# Side-chain swaps in a minibinder against exosome complex component RRP43

The target was exosome complex component RRP43: MAAGFKTAEPLEYHRSFLKENCRPDGRELGEFRPTTLNINSISTADGSALVKIGNTTVICGIKAELAVPPSEAQNKGYLVPNVDLPPLCSSRFRAGPPGEQAQAASQFIADVIESSDLINLEELCIEKAKLCWVLYCDIMCLDYDGNLLDACITVLLAALKTAQLPEVTINKETDLAEVDIEKKRRLKINRHPVGSSFAVFDDSIIIVDPTAEEESLSTALMTVVTDEEDRLCAVHKPGGTSLSGEKLQHCINRALTRNKEIRKLLDKVHESTKTMK

The starting binder was: GRRGRSFDEYEFERFRNMLFLLVFYLISFIEEAAGDDPELKEKLEILKEIEEGLEDADPEELREFGEIIFEIMAEFGFIPEDRLKEWLEYIRSQ

Folding the sequences together gives this model.
């Protein structure tokens, strides 16, 4: 058994597998872990979903509230993500205000929302300058084993696809909002961004979908977000060594294939809920 | 110091919001799955009572609700058994 070698020299242990074009968990370098998706199809106002990639589990709930539109965009509403990494999901996270990883994840998800055109925020406006929807997209990690960003993007998309908003009108006599909880509509999803995350070992070897241990041993991490029309929506590379244009293109190409895989999963789960209509 | 403990004002509200999210998800999931299963209907009733109590729960009540919610999450396989033990220890230390 290699347990002592694995514990004493984890980077060298991983290197021994990478030399043979494989990983300690039996995966090929370009192989993602099994991905599962649960969505709730019951007519809830707010929508929710759960995504599991290997041992990484995230849940997302959508909470809709009424507010005044942004002063700089009075014909729009808000889509506000938050990623929470509580101590429950891993011993590496501590109680208290959000740490750097949670803040960075929240910011990146916000950037993806904006750059992918996932939802047209004008759909969230009820009355210009007066009333709009705010969709709070609360993402929580239940179990952390690497590749958080891919899971967050997919769970966000899945939860938004299940969300329904009640119709709201303004009573002209009282100037108050009136909510009709019996008339609900789904959000129009314009684009379907999918994340693909990579880790770089020894500045040269690229693997997909790193576990937490693989992330800790890597020299660089990168997440590529593509959509169904093969557009590059975002790239997140928090430090580490530069990738050559050739290696970057390889990651982008792999991300395009991953997008198709995740879209198939989303369609399969969505078809299951349609048979219950 | 006076920054509080494991359940100062910030963590108290964060924990409450986390339990709302979990309860909301579980209620929706079980309603879809339950059919006429009496055990699942019993779980659903418990979760709905917890949902009603979460807004006004004090720290001791939140801890009790959390234990119930986490055990149900584990029964459905949303968290592994070894993580359940860690979650329960975390909850009890709060």
């Amino acid at each position: 058994m290699a347990a002592g070698f694995k514990t004493a020299e984890p980077l060298e242990y991983h290197r021994s597998f990478l030399k043979e074009n494989c990983r300690p968990d039996g995966r090929e370098l370009g192989e993602f872990r099994p991905t599962t998706l649960n969505i709730n199809s019951i007519s809830t106002a707010d929508g929710s979903a759960l995504v599991k990639i290997g041992n990484t589990t995230v849940i997302c709930g959508i909470k809709a509230e009424l507010a005044v539109p942004p002063s700089e965009a009075q014909n729009k509403g808000y889509l506000v993500p938050n990623v929470d990494l509580p101590p429950l999901c891993s011993s590496r996270f501590r109680a208290g205000p959000p740490g750097e990883q949670a803040q960075a994840a929240s910011q990146f998800i916000a950037d993806v929302i904006e750059s992918s055109d996932l939802i047209n925020l004008e759909e969230l406006c009820i009355e210009k300058a007066k009333l709009c929807w705010v969709l709070y997209c609360d993402i929580m990690c239940l179990d952390y084993d690497g590749n958080l960003l891919d899971a967050c993007i997919t769970v966000l998309l899945a939860a938004l696809k299940t969300a329904q908003l009640p119709e709201v009108t303004i009573n002209k006599e009282t100037d108050l909002a009136e909510v009709d909880i019996e008339k609900k509509r789904r959000l129009k999803i314009n684009r379907h961004p999918v994340g693909s995350s990579f880790a770089v070992f020894d500045d040269s070897i690229i693997i997909v979908d790193p576990t937490a241990e693989e992330e800790s041993l890597s020299t660089a991490l990168m997440t590529v977000v593509t959509d169904e029309e093969d557009r590059l929506c975002a790239v997140h590379k928090p430090g580490g060594t530069s990738l050559s244009g050739e290696k970057l293109q390889h990651c982008i190409n792999r991300a395009l294939t991953r997008n198709k895989e995740i879209r198939k999963l989303l369609d399969k789960v969505h078809e299951s809920t349609k048979t219950m209509k | 110091g006076r920054r509080g403990r494991s359940f100062d004002e910030y963590e108290f509200e964060r924990f409450r919001n986390m339990l709302f999210l979990l309860v909301f998800y579980l209620i929706s999931f079980i309603e879809e799955a339950a059919g006429d299963d009496p055990e699942l209907k019993e779980k659903l009733e418990i979760l709905k009572e917890i949902e009603e109590g979460l807004e006004d729960a004090d720290p001791e009540e939140l801890r009790e609700f959390g234990e119930i919610i986490f055990e149900i999450m584990a029964e459905f396989g949303f968290i592994p058994e070894d993580r359940l033990k860690e979650w329960l220890e975390y909850i009890r230390s709060q």

All structures and outcomes here were computed rather than measured, with the effect of each swap judged by comparing predicted interfaces.

## 1. Leu22→Gln

Leu22→Gln made a far poorer predicted binder than the starting design and was dropped. Leu22, on the binder's first helix, had rested against target Met140, and with glutamine there the binder could no longer be placed reliably. A polar amide was probably a bad match for that greasy surface.

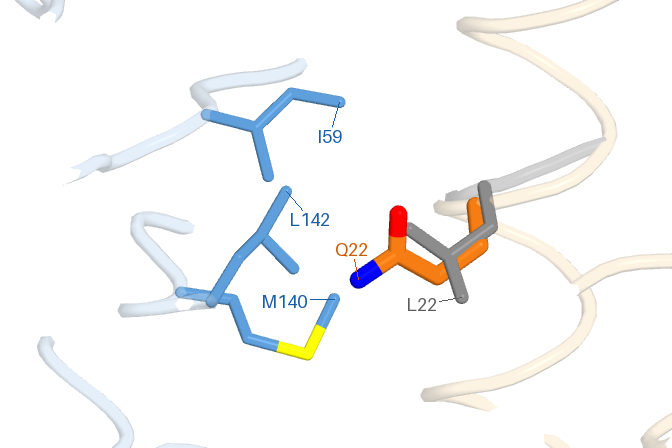
Leu22→Gln overlaid on the earlier pose, with the old side chain in gray, the new one in orange, and target Ile59, Met140 and Leu142 in blue. Only one of the repeated predictions is pictured each time, with dashes for its possible hydrogen bonds; the text counts only contacts that most of the models share.

## 2. Arg14→Ser + Leu22→Phe

With Arg14→Ser + Leu22→Phe, predicted binding was much weaker than at the start. Binder Arg14, also on helix 1, had formed a salt bridge with target Asp84 and a hydrogen bond to the backbone of target Gly96. Serine lacks that charge and reach, while phenylalanine may have crowded target Met140. No dependable pose emerged, and either swap could have been responsible.

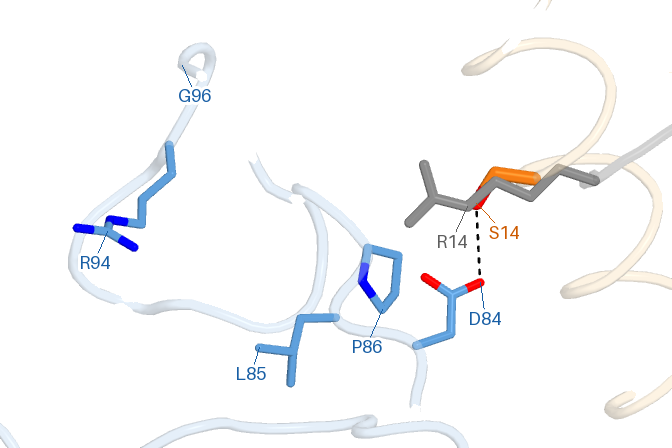
Arg14→Ser near target Asp84, Pro86 and Gly96.

## 3. Phe24→Asn + Phe29→His

Phe24→Asn + Phe29→His was predicted to impair binding severely, so the starting design stayed. On binder helix 1, Phe24 had lain against target Asp46 and Ser48, while Phe29 only grazed target Asn38 and Asn40. With both made more polar, the binder's placement became uncertain. Lost hydrophobic packing, at the interface or within the binder, was a plausible cause.

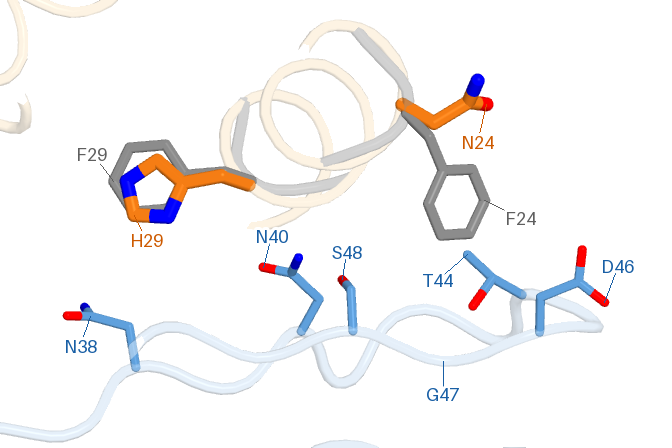
Phe24→Asn + Phe29→His superimposed on the earlier pose, beside target Asn38, Asn40, Asp46 and Ser48.

## 4. Glu32→Gln + Pro80→Thr

The modelled interaction got stronger with Glu32→Gln + Pro80→Thr, and both swaps were carried forward. Glu32, on binder helix 1, had hydrogen-bonded to target Ser41 and touched target Ile42. The neutral glutamine instead lay against target Asn40 and hydrogen-bonded to it, perhaps helped by an amide's ability to donate as well as accept. In the binder's loop, neither proline nor threonine at position 80 held a steady target contact in these models. The gain could not be assigned to either swap alone.

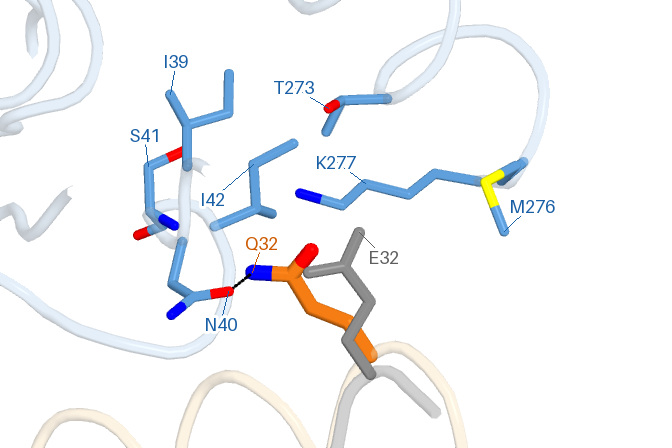
Glu32→Gln alongside target Ile39, Asn40, Ser41 and Ile42.

## 5. Arg14→Leu + Leu21→Tyr

Against the best design so far, Arg14→Leu + Leu21→Tyr sharply reduced predicted binding. On binder helix 1, Tyr21 kept leucine's contact with target Ile59 and also reached target Gly61. Leu14, however, gave up everything arginine had held, including the salt bridge to target Asp84, and binder Tyr10 and Glu11 lost contacts around target Ala95 and Gly96. Removing the arginine looked the likelier cause, although it was never tested alone.

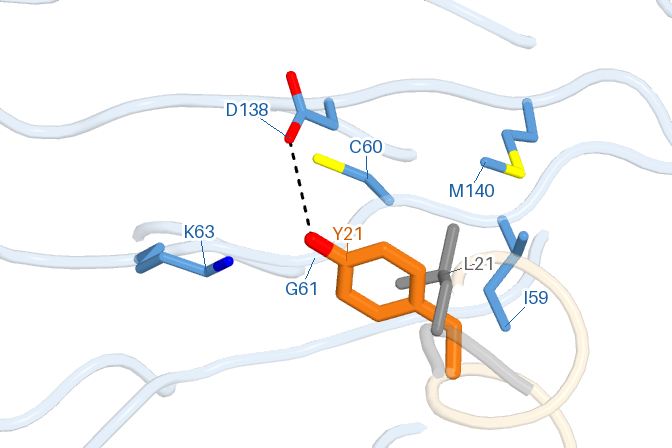
Leu21→Tyr facing target Ile59, Gly61 and Met140.

## 6. Arg83→Ala

Arg83→Ala gave a far better predicted binder, which became the best design so far. Arg83, on binder helix 4, had made a salt bridge with target Asp143 and hydrogen bonds to the target backbone at Leu88 and Cys89. Alanine simply sat against Asp143.

Elsewhere, binder Leu22 reached target Ile59, and the backbones of binder Gly77 and Phe78 gained hydrogen bonds to target Lys52 and Thr57, respectively, while binder Tyr10 and Glu11 lost packing. The small side chain may have let the neighboring loop settle closer to the target, outweighing arginine's attractive-looking polar contacts.

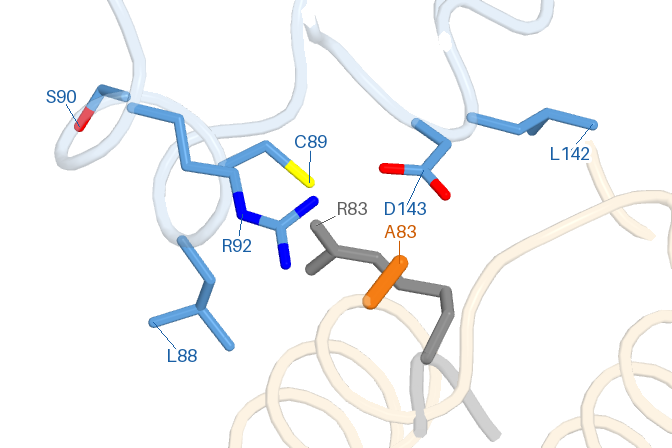
Arg83→Ala among target Leu88, Cys89 and Asp143.

## 7. Phe24→Met + Gly77→Glu

Predicted binding was essentially unchanged by Phe24→Met + Gly77→Glu, and neither swap was kept. Methionine lost the contact that binder Phe24 had with target Thr44, while binder Tyr25 picked up target Ala49. In the binder's loop, Glu77 preserved the hydrogen bond to target Lys52, presumably because that bond used the backbone and needed no particular side chain.

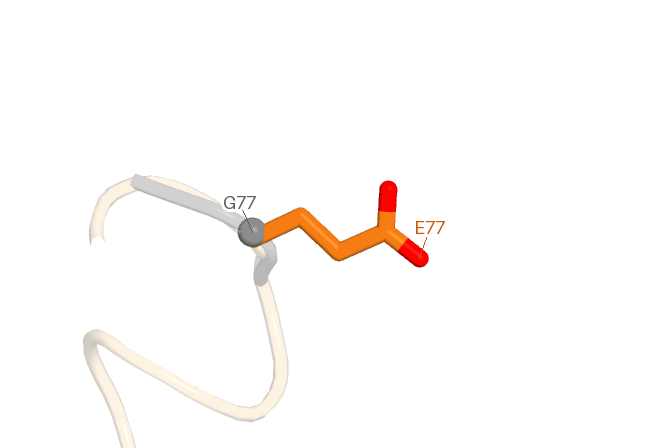
Gly77→Glu, with no target residue near enough to be drawn.

## 8. Glu86→Asp + Trp87→Tyr

The modelled interaction got much weaker with Glu86→Asp + Trp87→Tyr, both on binder helix 4. The shorter aspartate lost glutamate's salt bridge to target Arg92. Tyrosine retained tryptophan's hydrogen bond to the backbone of target Leu142, but leaned on target Leu88 instead of Pro86 and Leu142. Binder Ile79 also came away from target Asp143. The broad indole may have filled this hydrophobic patch better, though the two swaps were not separated.

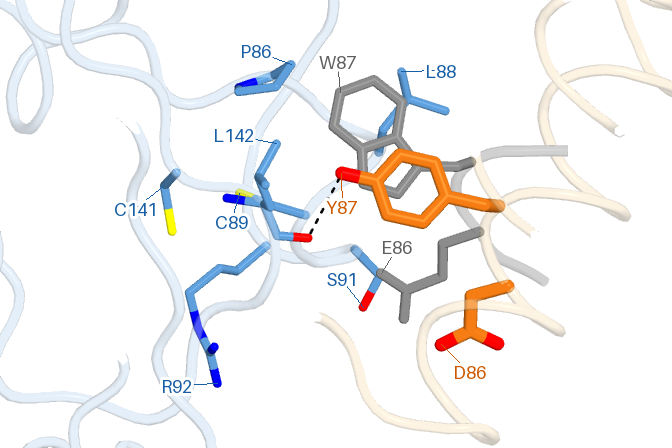
Glu86→Asp + Trp87→Tyr near target Pro86, Leu88, Arg92 and Leu142.

## 9. Tyr90→Trp

Tyr90→Trp left predicted binding about where it was and was not adopted. Tyr90, further along binder helix 4, had covered target Pro87 and Leu88, whereas tryptophan only brushed Pro87. The position seemed to tolerate another aromatic ring even with lighter contact.

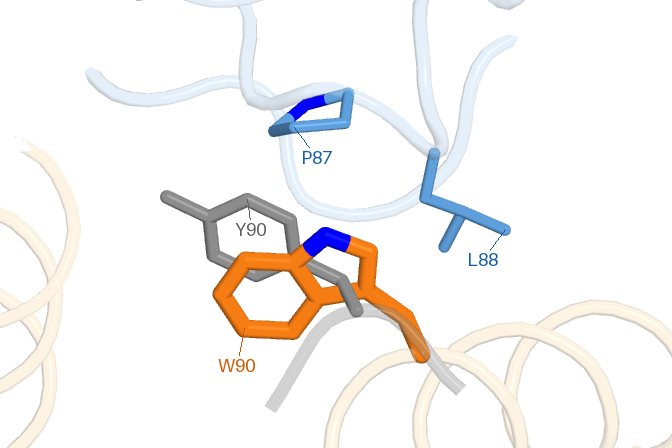
Tyr90→Trp beside target Pro87 and Leu88.

## 10. Thr80→Ser

Thr80→Ser made no appreciable difference to predicted binding, so threonine stayed. By this stage, Thr80 in the binder's loop touched target Asn55 and hydrogen-bonded to target Asp143 through both backbone and side chain. Serine lost the Asn55 contact but preserved the hydrogen bonding, suggesting that threonine's methyl group contributed little.

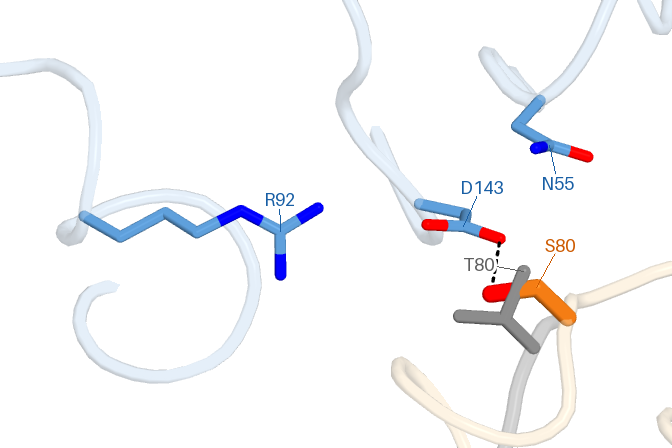
Thr80→Ser with target Asn55, Arg92 and Asp143.

## 11. Phe70→Met + Ala83→Met

The design with Phe70→Met + Ala83→Met was a much poorer predicted binder than the best design so far. On binder helix 3, Met70 lost phenylalanine's glancing contact with target Leu142. Met83 reached target Cys89 as well as Asp143, but binder Ile79 slipped off Asp143 and binder Glu86 lost its salt bridge to target Arg92. Renewed bulk at position 83 may have wedged the surfaces apart, consistent with design 6, though a cost from Met70 could not be excluded.

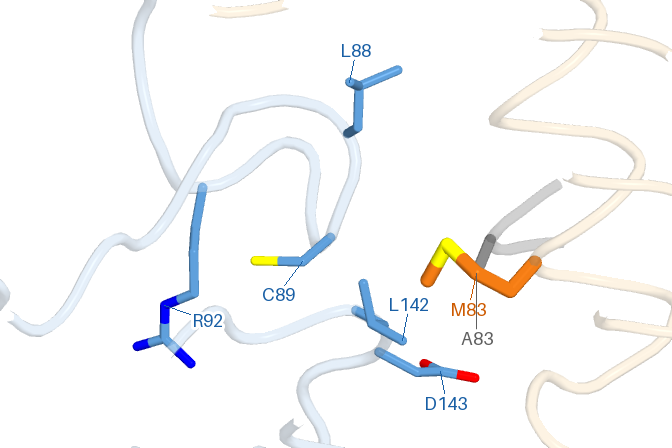
Ala83→Met near target Cys89, Arg92 and Asp143.

## 12. Phe29→Ile

Phe29→Ile was predicted to impair binding greatly. Binder Phe29 had only skimmed target Asn38, and isoleucine actually made fuller contact, but binder Gln32 lost its hydrogen bond to the backbone of target Ile39. These changes hardly explained so large a loss. The ring may have supported the binder's own packing, or the β-branched isoleucine may have disturbed helix 1.

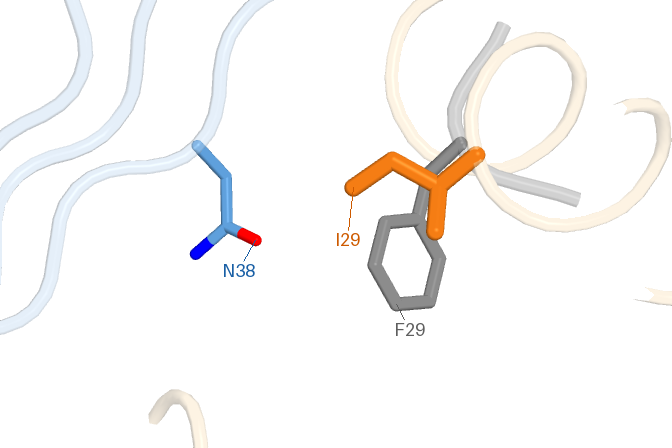
Phe29→Ile next to target Asn38.

## 13. Tyr90→Ile

Predicted binding was far weaker after Tyr90→Ile. Isoleucine held on to target Leu88 but lost target Pro87, and the salt bridge from binder Glu86 to target Arg92 disappeared. New contacts from binder Tyr25 to target Ala49 and binder Gln32 to target Ser41 did not compensate. Since tryptophan had been tolerated, the position probably favored an aromatic face, which commonly pairs well with proline.

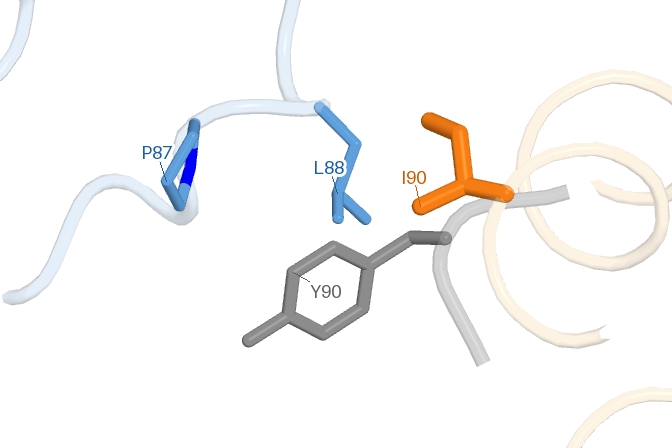
Tyr90→Ile beside target Pro87 and Leu88.

## 14. Gln32→Glu + Phe78→Asn

Gln32→Glu + Phe78→Asn greatly reduced predicted binding and left no trustworthy pose. Binder Gln32 had hydrogen-bonded to the backbone of target Ile39, while Phe78, in the binder's loop, had rested on target Leu50 and bonded through its backbone to target Thr57. Charged glutamate cannot donate a hydrogen bond, and asparagine offers little to a leucine. Because the starting design had docked with Glu32, losing the ring seemed the stronger suspect.

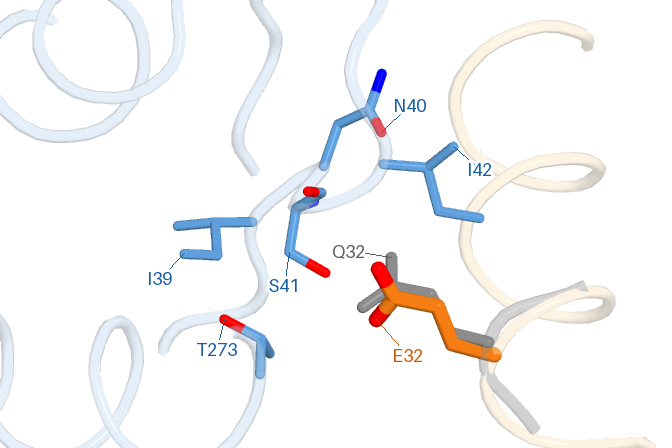
Gln32→Glu mapped onto the earlier pose, near target Ile39, Asn40 and Ser41.

## 15. Tyr25→Phe + Ser28→Ala

Predicted binding was improved by Tyr25→Phe + Ser28→Ala, and this became the best design so far. Each swap removed a hydroxyl from binder helix 1. Phe25 kept tyrosine's contacts with target Leu50 and Ile59 and added target Asn38 and Ala49. Ala28 stayed against target Asn40 without serine's hydrogen bond, and binder Glu86 lost its salt bridge to target Arg92. Easier burial of the ring and alanine's preference for helices could both have contributed.

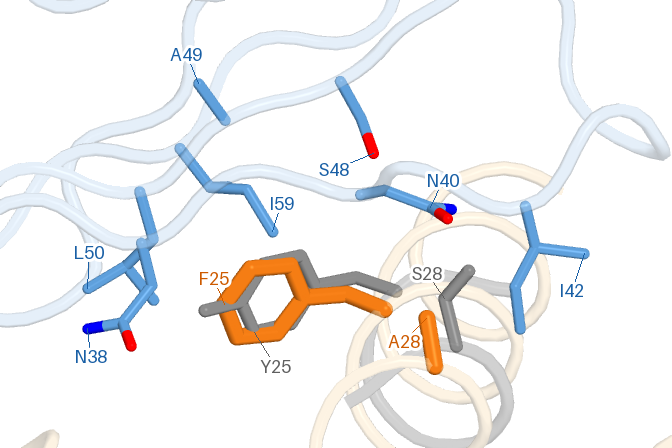
Tyr25→Phe + Ser28→Ala among target Asn38, Asn40, Ala49, Leu50 and Ile59.

## 16. Ala74→Arg + Tyr90→Trp

With Ala74→Arg + Tyr90→Trp, the modelled interaction was about as strong as before, and the swaps were not retained. Position 74, on binder helix 3, made no lasting target contact with either side chain. Trp90 lay on target Pro87 as tyrosine had, and binder Leu21 gained contact with target Met140. Once again, either ring appeared acceptable at position 90.

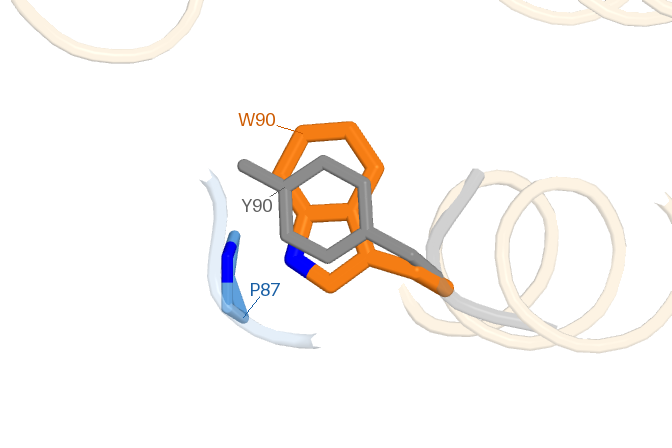
Tyr90→Trp next to target Pro87.

## The final design and what the predictions favored

Design 15 was the best overall, a far better predicted binder than the start, with a confidently modelled interface. It carried Tyr25→Phe + Ser28→Ala + Glu32→Gln + Pro80→Thr + Arg83→Ala.

Its sequence was: GRRGRSFDEYEFERFRNMLFLLVFFLIAFIEQAAGDDPELKEKLEILKEIEEGLEDADPEELREFGEIIFEIMAEFGFITEDALKEWLEYIRSQ

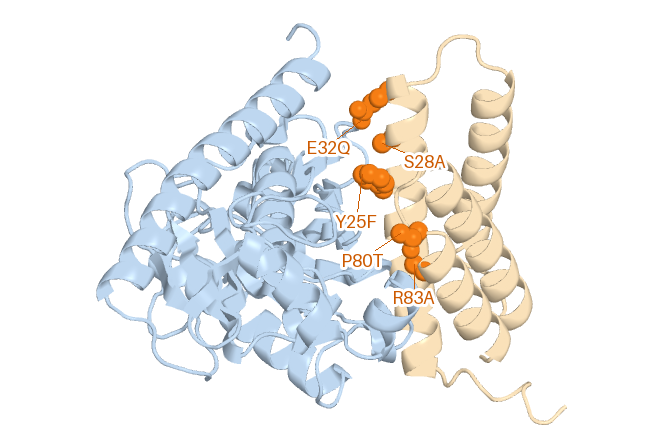
The final complex, with the target in pale blue, the binder in pale orange, and side chains that differ from the start as orange spheres.

The predictions favored a hydrophobic face on binder helix 1, with Met18, Leu21, Leu22 and Phe25 covering the target around Leu50, Ile59, Met140 and Leu142. Polar contacts flanked it, with binder Arg14 pairing with target Asp84 and binder Gln32 hydrogen-bonding to target Ile39 and Ser41. Binder Ala28 sat against target Asn40, although it, Phe25 and Gln32 all arrived in paired swaps.

In the binder's loop and helix 4, the favored arrangement placed Phe78 on target Leu50 and Trp87 across target Pro86, Leu88 and Leu142. Around target Asp143, the binder presented hydrophobic Ile79, a small hydroxyl side chain at 80 and alanine at 83.

The clearest preferences came from single swaps in the binder: a small residue at 83, an aromatic one at 90, and phenylalanine over isoleucine at 29, with polar glutamine to be avoided at 22. Paired swaps also argued, less directly, against removing binder Arg14, Phe78 or Trp87, or shortening Glu86. Overall, the predictions favored a close nonpolar fit, even when it cost a salt bridge or a hydrogen bond.